Interviewer: The target is bacterioferritin, from bacteria: MCAAKAKKGEKTLKNLQQALSMELTATHQYLLHAHVLEDWGLDRLATKMNGEVQEELGHASKFIDRMLFLNGDPVVSEAKPTKRSTSLTEMFKADLKEELASIEFYGKAAGEAANDGDVGTRQLFEEILIDEEGHADWLQTQLELLDRMGEQNYFAAYHTPNTGE

The starting minibinder is: RETDEEKLDRKLDKEMIKMLRELAEKYRSDPDVDLDELRKFARFLKSLAARPAYSGLREAAREMRREVERRSR

Structure prediction before any mutation:
Amino acid sequence: MCAAKAKKGEKTLKNLQQALSMELTATHQYLLHAHVLEDWGLDRLATKMNGEVQEELGHASKFIDRMLFLNGDPVVSEAKPTKRSTSLTEMFKADLKEELASIEFYGKAAGEAANDGDVGTRQLFEEILIDEEGHADWLQTQLELLDRMGEQNYFAAYHTPNTGE
Amino acid sequence: RETDEEKLDRKLDKEMIKMLRELAEKYRSDPDVDLDELRKFARFLKSLAARPAYSGLREAAREMRREVERRSR
Repeated sequence: MCAAKAKKGEKTLKNLQQALSMELTATHQYLLHAHVLEDWGLDRLATKMNGEVQEELGHASKFIDRMLFLNGDPVVSEAKPTKRSTSLTEMFKADLKEELASIEFYGKAAGEAANDGDVGTRQLFEEILIDEEGHADWLQTQLELLDRMGEQNYFAAYHTPNTGE
Repeated sequence: RETDEEKLDRKLDKEMIKMLRELAEKYRSDPDVDLDELRKFARFLKSLAARPAYSGLREAAREMRREVERRSR
């Protein structure tokens, strides 16, 4: 029973653990980027990124709960170390790359859960995938703006001057 | 009804629309901006204004296209 049970559901538990690690990496990456944006004087963009921190942490919590429901043993870890970005273009390109990687992985993981007859896990991956698509679309739009108007003009649109007026 | 996140997104869009309008006016009024650069910006604004979030750029996009036509005569 234990060996057969582990092999039958092992792929989905493995995918859930990978997803959890990716979400925690994203959580920490957005936290770092939010503080970098604040340091640059881009407070409303920093608030946007702090919102993403909360969203990704919520995703991580859902993956943990699903793993526990399936009698798995979730590990809180990161898939890879975070990296500070030195420009807006570098920051948004890095974030978009990770969002697209998550979208691709969650789509594959949803299909594999369906093949195991695990409809609940499939639905979870699909739900979170849609959230990631929304953020990827936002990032793609920002990169187009940066490309077409230039970083200096983009920065001026969102810079929050610190004045005593 | 509107969430805090949606309010922030709308505010960010409004700020960008304001900047793009100002940039468009600057390009339109500057005789030193060459015609090819003006054409590129006009196409950019037209494309962006077609998106629902950036529909507030439609007038600026039209004004930019009219200036390109005026300088092309």

Designer: All the structures and outcomes here are computed predictions, not measurements.

Interviewer: What does M19R do in the binder's first helix?

Designer: It ranks worse, so the starting design remains the parent sequence. M19 lies against the target's M149, A156 and A157. Arginine keeps both alanines and hydrogen bonds to the target's N153, but loses M149, while binder L8 and K11 slip off target R44. A charged side chain probably suits this nonpolar patch less well.

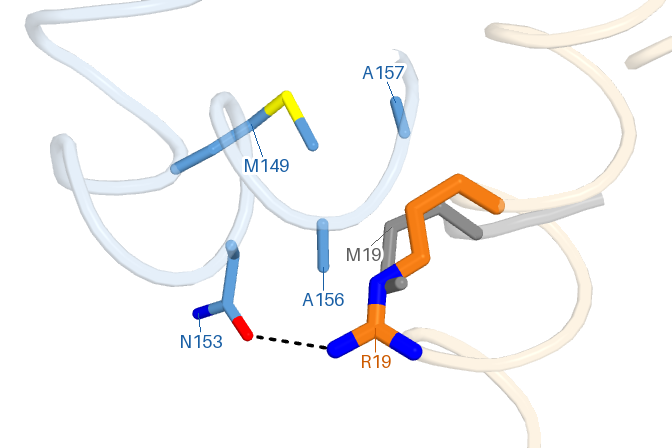
Binder mutation M19R beside target M149, N153, A156 and A157, with the old side chain gray, the new one orange and target residues blue. Here and below, any dashes link polar atoms that lie close in one sampled model; a bond that most other predictions lack is treated as absent in the text.

Interviewer: And E5R, earlier in that helix?

Designer: This is predicted to weaken binding and is set aside. E5 sits near the target's similarly charged E52 and E55. Arginine forms salt bridges with target E52 and D131 and a hydrogen bond to the D131 backbone, but approaches the positive K48. It may trade one repulsion for another, and binder L8 and K11 again lose target R44.

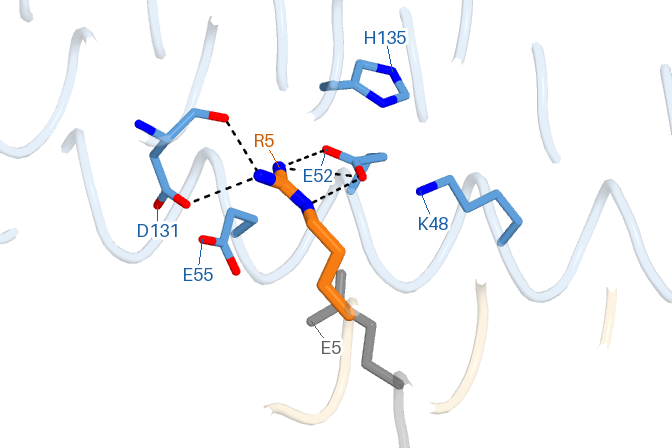
E5R with target K48, E52, E55, D131 and H135.

Interviewer: What about D4E together with M16Q, both in the first helix?

Designer: The mutant ranks far worse, with no reliable placement on the target, and is dropped. Binder D4 has no lasting contact, whereas M16 nestles among the target's L145, M149, Y154, A157 and Y158. Putting a polar amide in that hydrophobic pocket is the likelier cause, though the mutations are not separated.

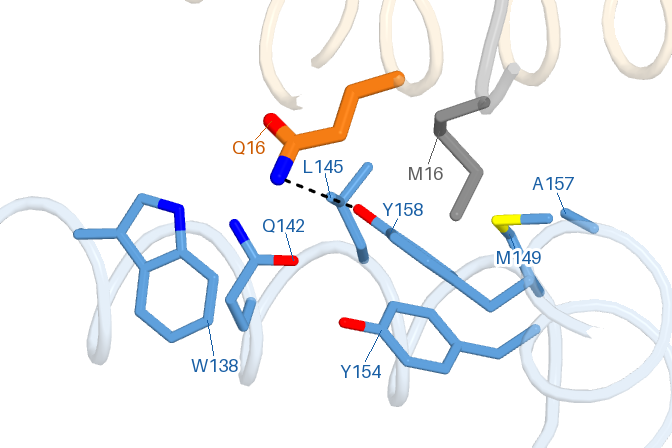
M16Q with target residues including L145, M149, Y154, A157 and Y158.

Interviewer: How does D9G fare?

Designer: It is expected to reduce affinity sharply, so D9 stays. That aspartate forms a salt bridge with target K48, and the mutant has no dependable bound structure. Glycine removes the charge and may also loosen the first helix; either could matter.

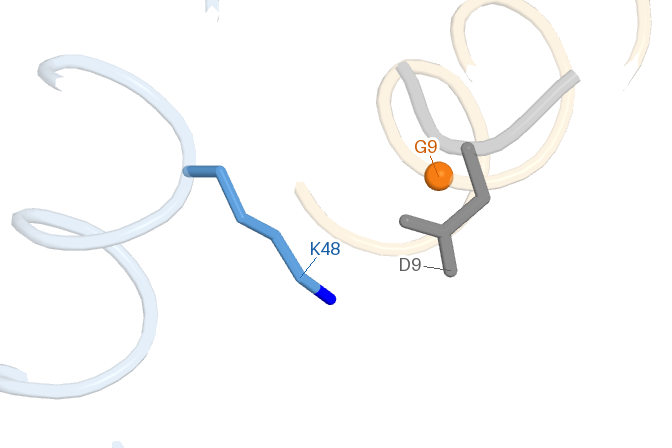
D9G with target K48.

Interviewer: What happens with E5A and R21Q in that same helix?

Designer: Together they are predicted to strengthen binding, and the mutant becomes the parent sequence. Alanine removes the negative charge near target E52 and E55 without adding a positive one near K48. Neither A5 nor either residue at binder position 21 holds a contact, and binder L8 loses target R44. Relief of repulsion is plausible, but R21Q may contribute.

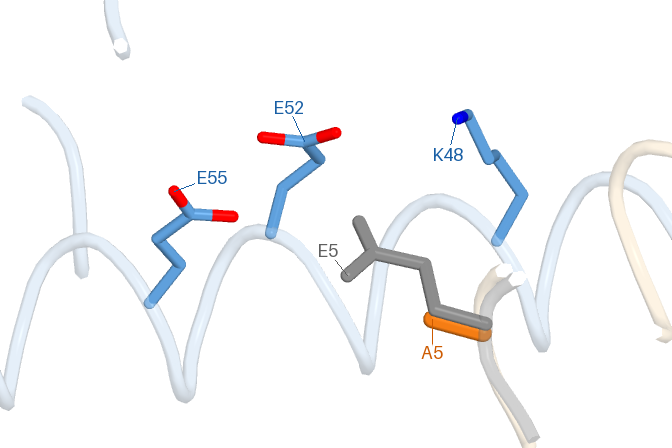
E5A with target K48, E52 and E55.

Interviewer: And F41W, in the binder's second helix?

Designer: It ranks better and is carried forward. F41 only grazes target R148, while tryptophan rests against both R148 and M149. Binder L8 also regains target R44. The larger ring seems to fill space that phenylalanine leaves open.

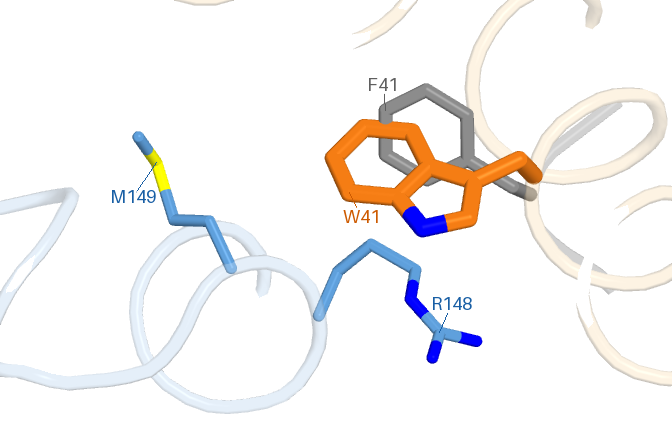
F41W with target R148 and M149.

Interviewer: What about L12F with E37S, one in each helix?

Designer: The pair is predicted to weaken binding greatly and is not kept. Binder L12 fits among the target's R44, L45, K48 and Y158, with a backbone hydrogen bond to Y158, and E37 forms a salt bridge with target R148. The mutant cannot be placed with confidence, and this pair alone cannot show which mutation is responsible.

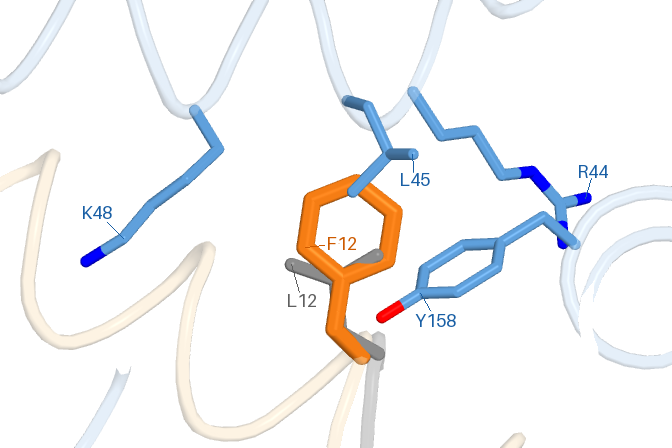
L12F with target R44, L45, K48 and Y158.

Interviewer: How about E15Y and Y27F in the first helix?

Designer: That mutant ranks worse, leaving the parent sequence unchanged. Binder E15 touches target R44 and Y158 and forms a salt bridge with R44. Tyrosine keeps both neighbors, with a hydrogen bond replacing the bridge. F27 gives up Y27's faint touch on target N153, and binder L8 loses target R44. The cost cannot be assigned to either mutation.

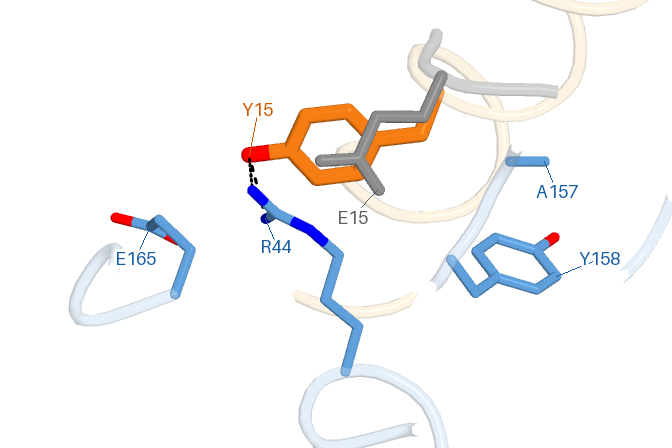
E15Y with target R44, A157, Y158 and E165.

Interviewer: What does M19R do in the current parent sequence?

Designer: Here it is expected to reduce affinity greatly, so methionine stays. M19 covers target A156 and A157. Arginine touches M149 and A157 and hydrogen bonds to N153, but leaves A156, and binder E15 loses target Y158. In both backgrounds, the new hydrogen bond apparently fails to make up for disturbed packing.

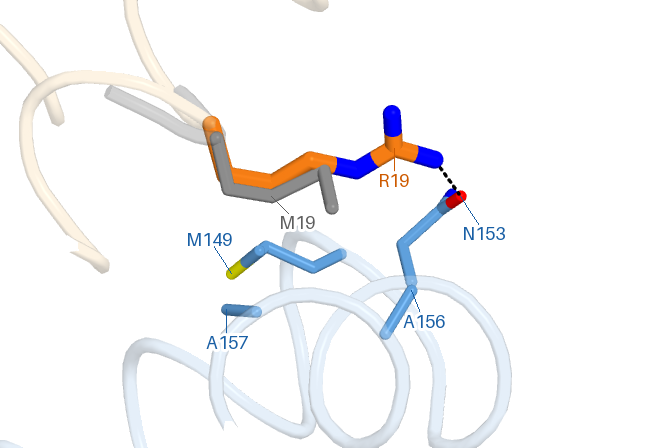
M19R with target M149, N153, A156 and A157.

Interviewer: And L12F by itself?

Designer: It ranks far worse and is discarded. Phenylalanine still touches target Y158 but shifts toward W138 and Q142, giving up R44, L45, K48 and the backbone hydrogen bond. Binder L8, E15 and W41 lose target R44, Y158 and M149, respectively. The ring seems too bulky for leucine's niche, and it can cause a large drop without E37S.

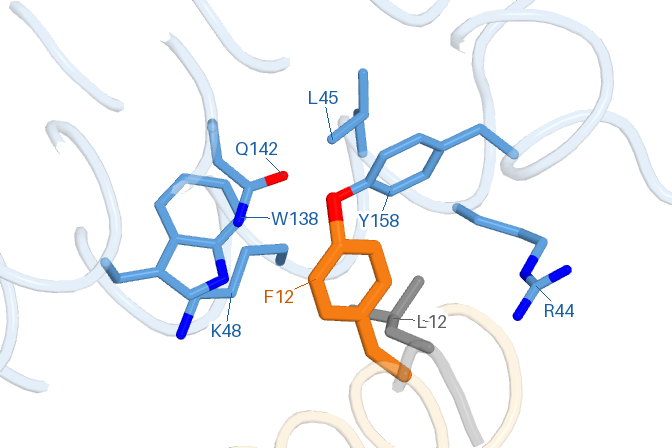
L12F with target R44, L45, K48, W138, Q142 and Y158.

Interviewer: What comes of E15L?

Designer: Leucine is expected to enhance affinity, and it joins the parent sequence. It keeps the contacts with target R44 and Y158 while giving up glutamate's salt bridge. A compact nonpolar side chain may fit better against the arginine's carbon chain and the tyrosine ring. The earlier Y15 is bulkier, though Y27F clouds that comparison.

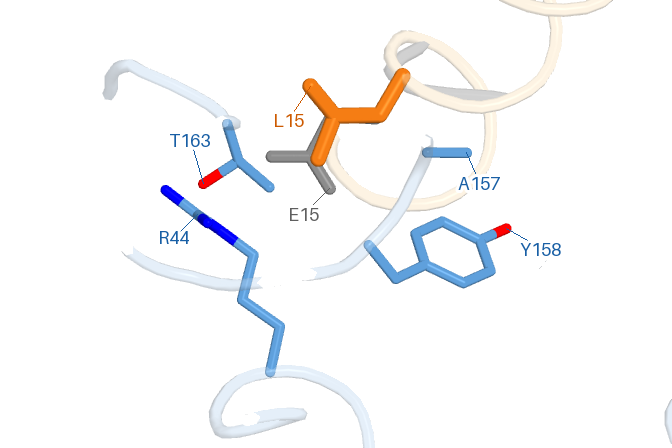
E15L with target R44, A157, Y158 and T163.

Interviewer: What about E37D with F44L, in the second helix?

Designer: They rank far worse and are not carried forward. The shorter D37 only brushes target R148, losing the salt bridge. Binder F44 spans target E144, L145 and R148, but leucine reaches only R148. Binder L12 loses target L45 and its hydrogen bond to Y158, and W41 loses target M149. Binder R51 gains packing against target T141, while binder K40 comes near the similarly charged R148. Shrinking both side chains may unsettle the whole interface.

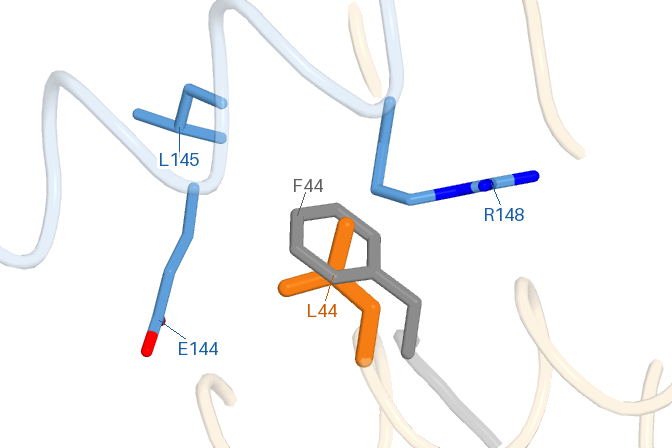
F44L with target E144, L145 and R148.

Interviewer: How does L12F fare with L15 now present?

Designer: Again it is predicted to weaken binding severely, and L12 stays. The ring touches target R44 and Y158 but loses L45, K48 and the backbone hydrogen bond. Binder L8 loses target K48 and K11 leaves target R44, although binder R51 gains a salt bridge with target D137. Poor fit remains the likely explanation.

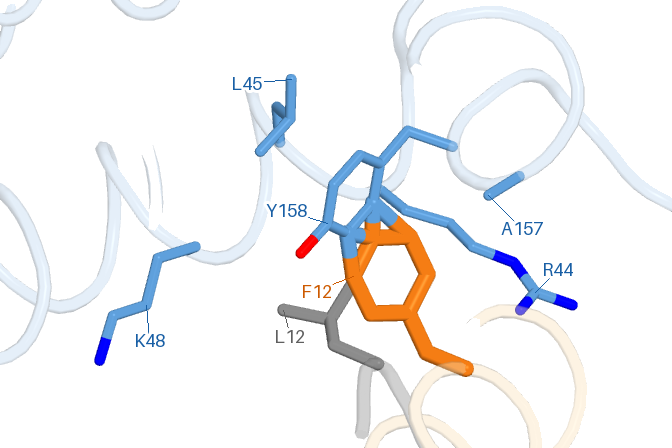
L12F with target R44, L45, K48, A157 and Y158.

Interviewer: And E37W?

Designer: It ranks about the same, so the parent sequence keeps E37. Tryptophan loses the salt bridge with target R148 and finds no lasting contact in its place. That bridge therefore looks dispensable, which points toward F44L in the earlier pair without proving it.

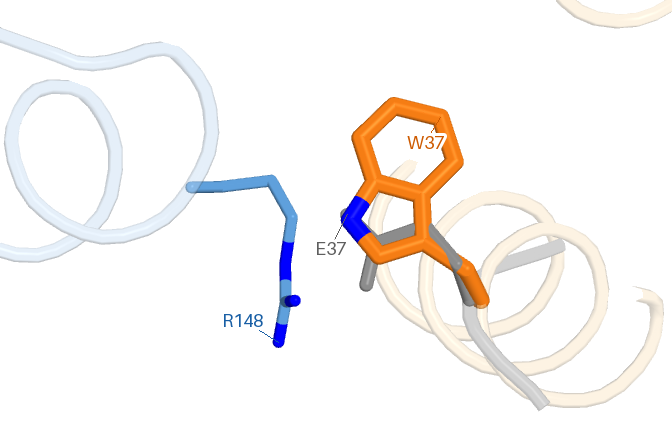
E37W with target R148.

Interviewer: What does R51F do, in a binder loop?

Designer: A large loss of affinity is expected, so R51 stays. Arginine hydrogen bonds to target T141 and forms a salt bridge with E144. Phenylalanine's ring can do neither, which may explain why the mutant has no reliable bound arrangement.

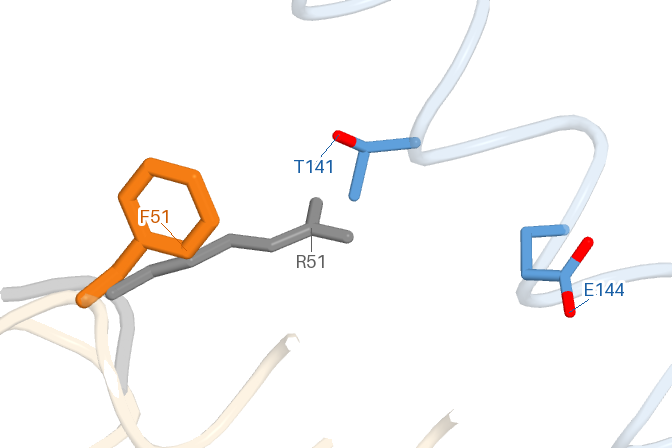
R51F with target T141 and E144.

Interviewer: And K11G, in the first helix?

Designer: Predicted binding is essentially unchanged, and K11 is retained. Lysine leans against target R44, bringing two positive charges together. Glycine removes both the packing and the repulsion, so the effects may cancel, or both may be small.

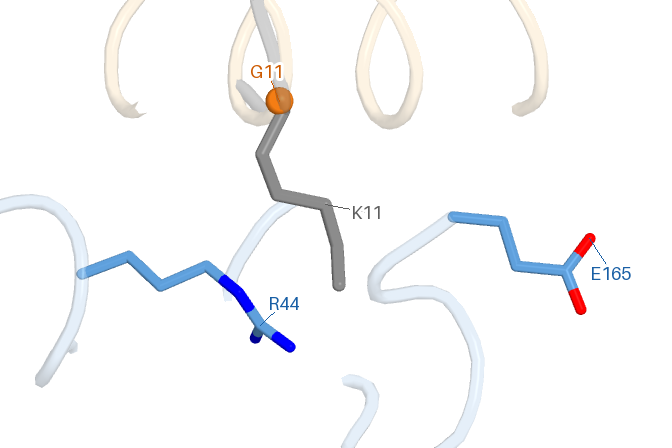
K11G with target R44 and E165.

Interviewer: Which design is best overall?

Designer: The one carrying E5A, E15L, R21Q and F41W. It ranks far better than the start and has a confidently predicted interface: RETDAEKLDRKLDKLMIKMLQELAEKYRSDPDVDLDELRKWARFLKSLAARPAYSGLREAAREMRREVERRSR

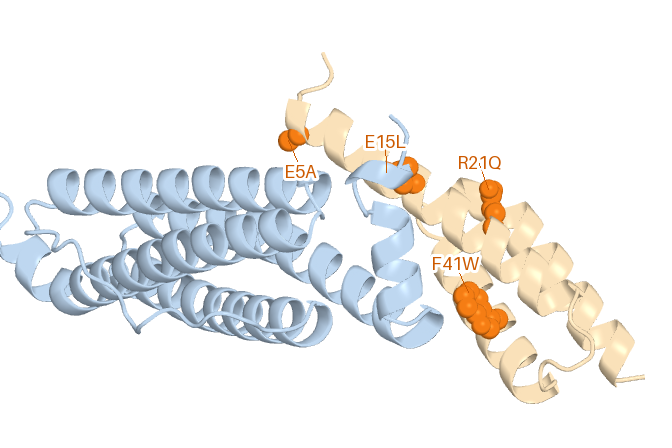
The whole final complex, with the target pale blue, the binder pale orange and side chains that differ from the start as orange spheres.

Interviewer: What does this target want from a binder?

Designer: The predictions favor a nonpolar face on the first helix. Binder L8, L12 and L15 cover the target surface around R44, K48 and Y158, while M16, M19, L20 and L23 cover the patch around L145, M149 and A157. Leucine suits positions 12 and 15, and methionine suits 19 and probably 16. On the second helix, the predictions favor large aromatic rings near target R148: tryptophan at 41 and probably phenylalanine at 44.

Two charged binder residues appear important, D9 opposite target K48 and R51 beside target T141 and E144. A small neutral residue looks suitable at binder position 5, though that evidence comes paired with R21Q, and positions 11 and 37 each tolerate a very different side chain. The predictions argue against phenylalanine at 12 or 51, arginine at 5 or 19, glycine at 9 and probably a polar residue at 16. Throughout, added hydrogen bonds and salt bridges do not make up for lost packing.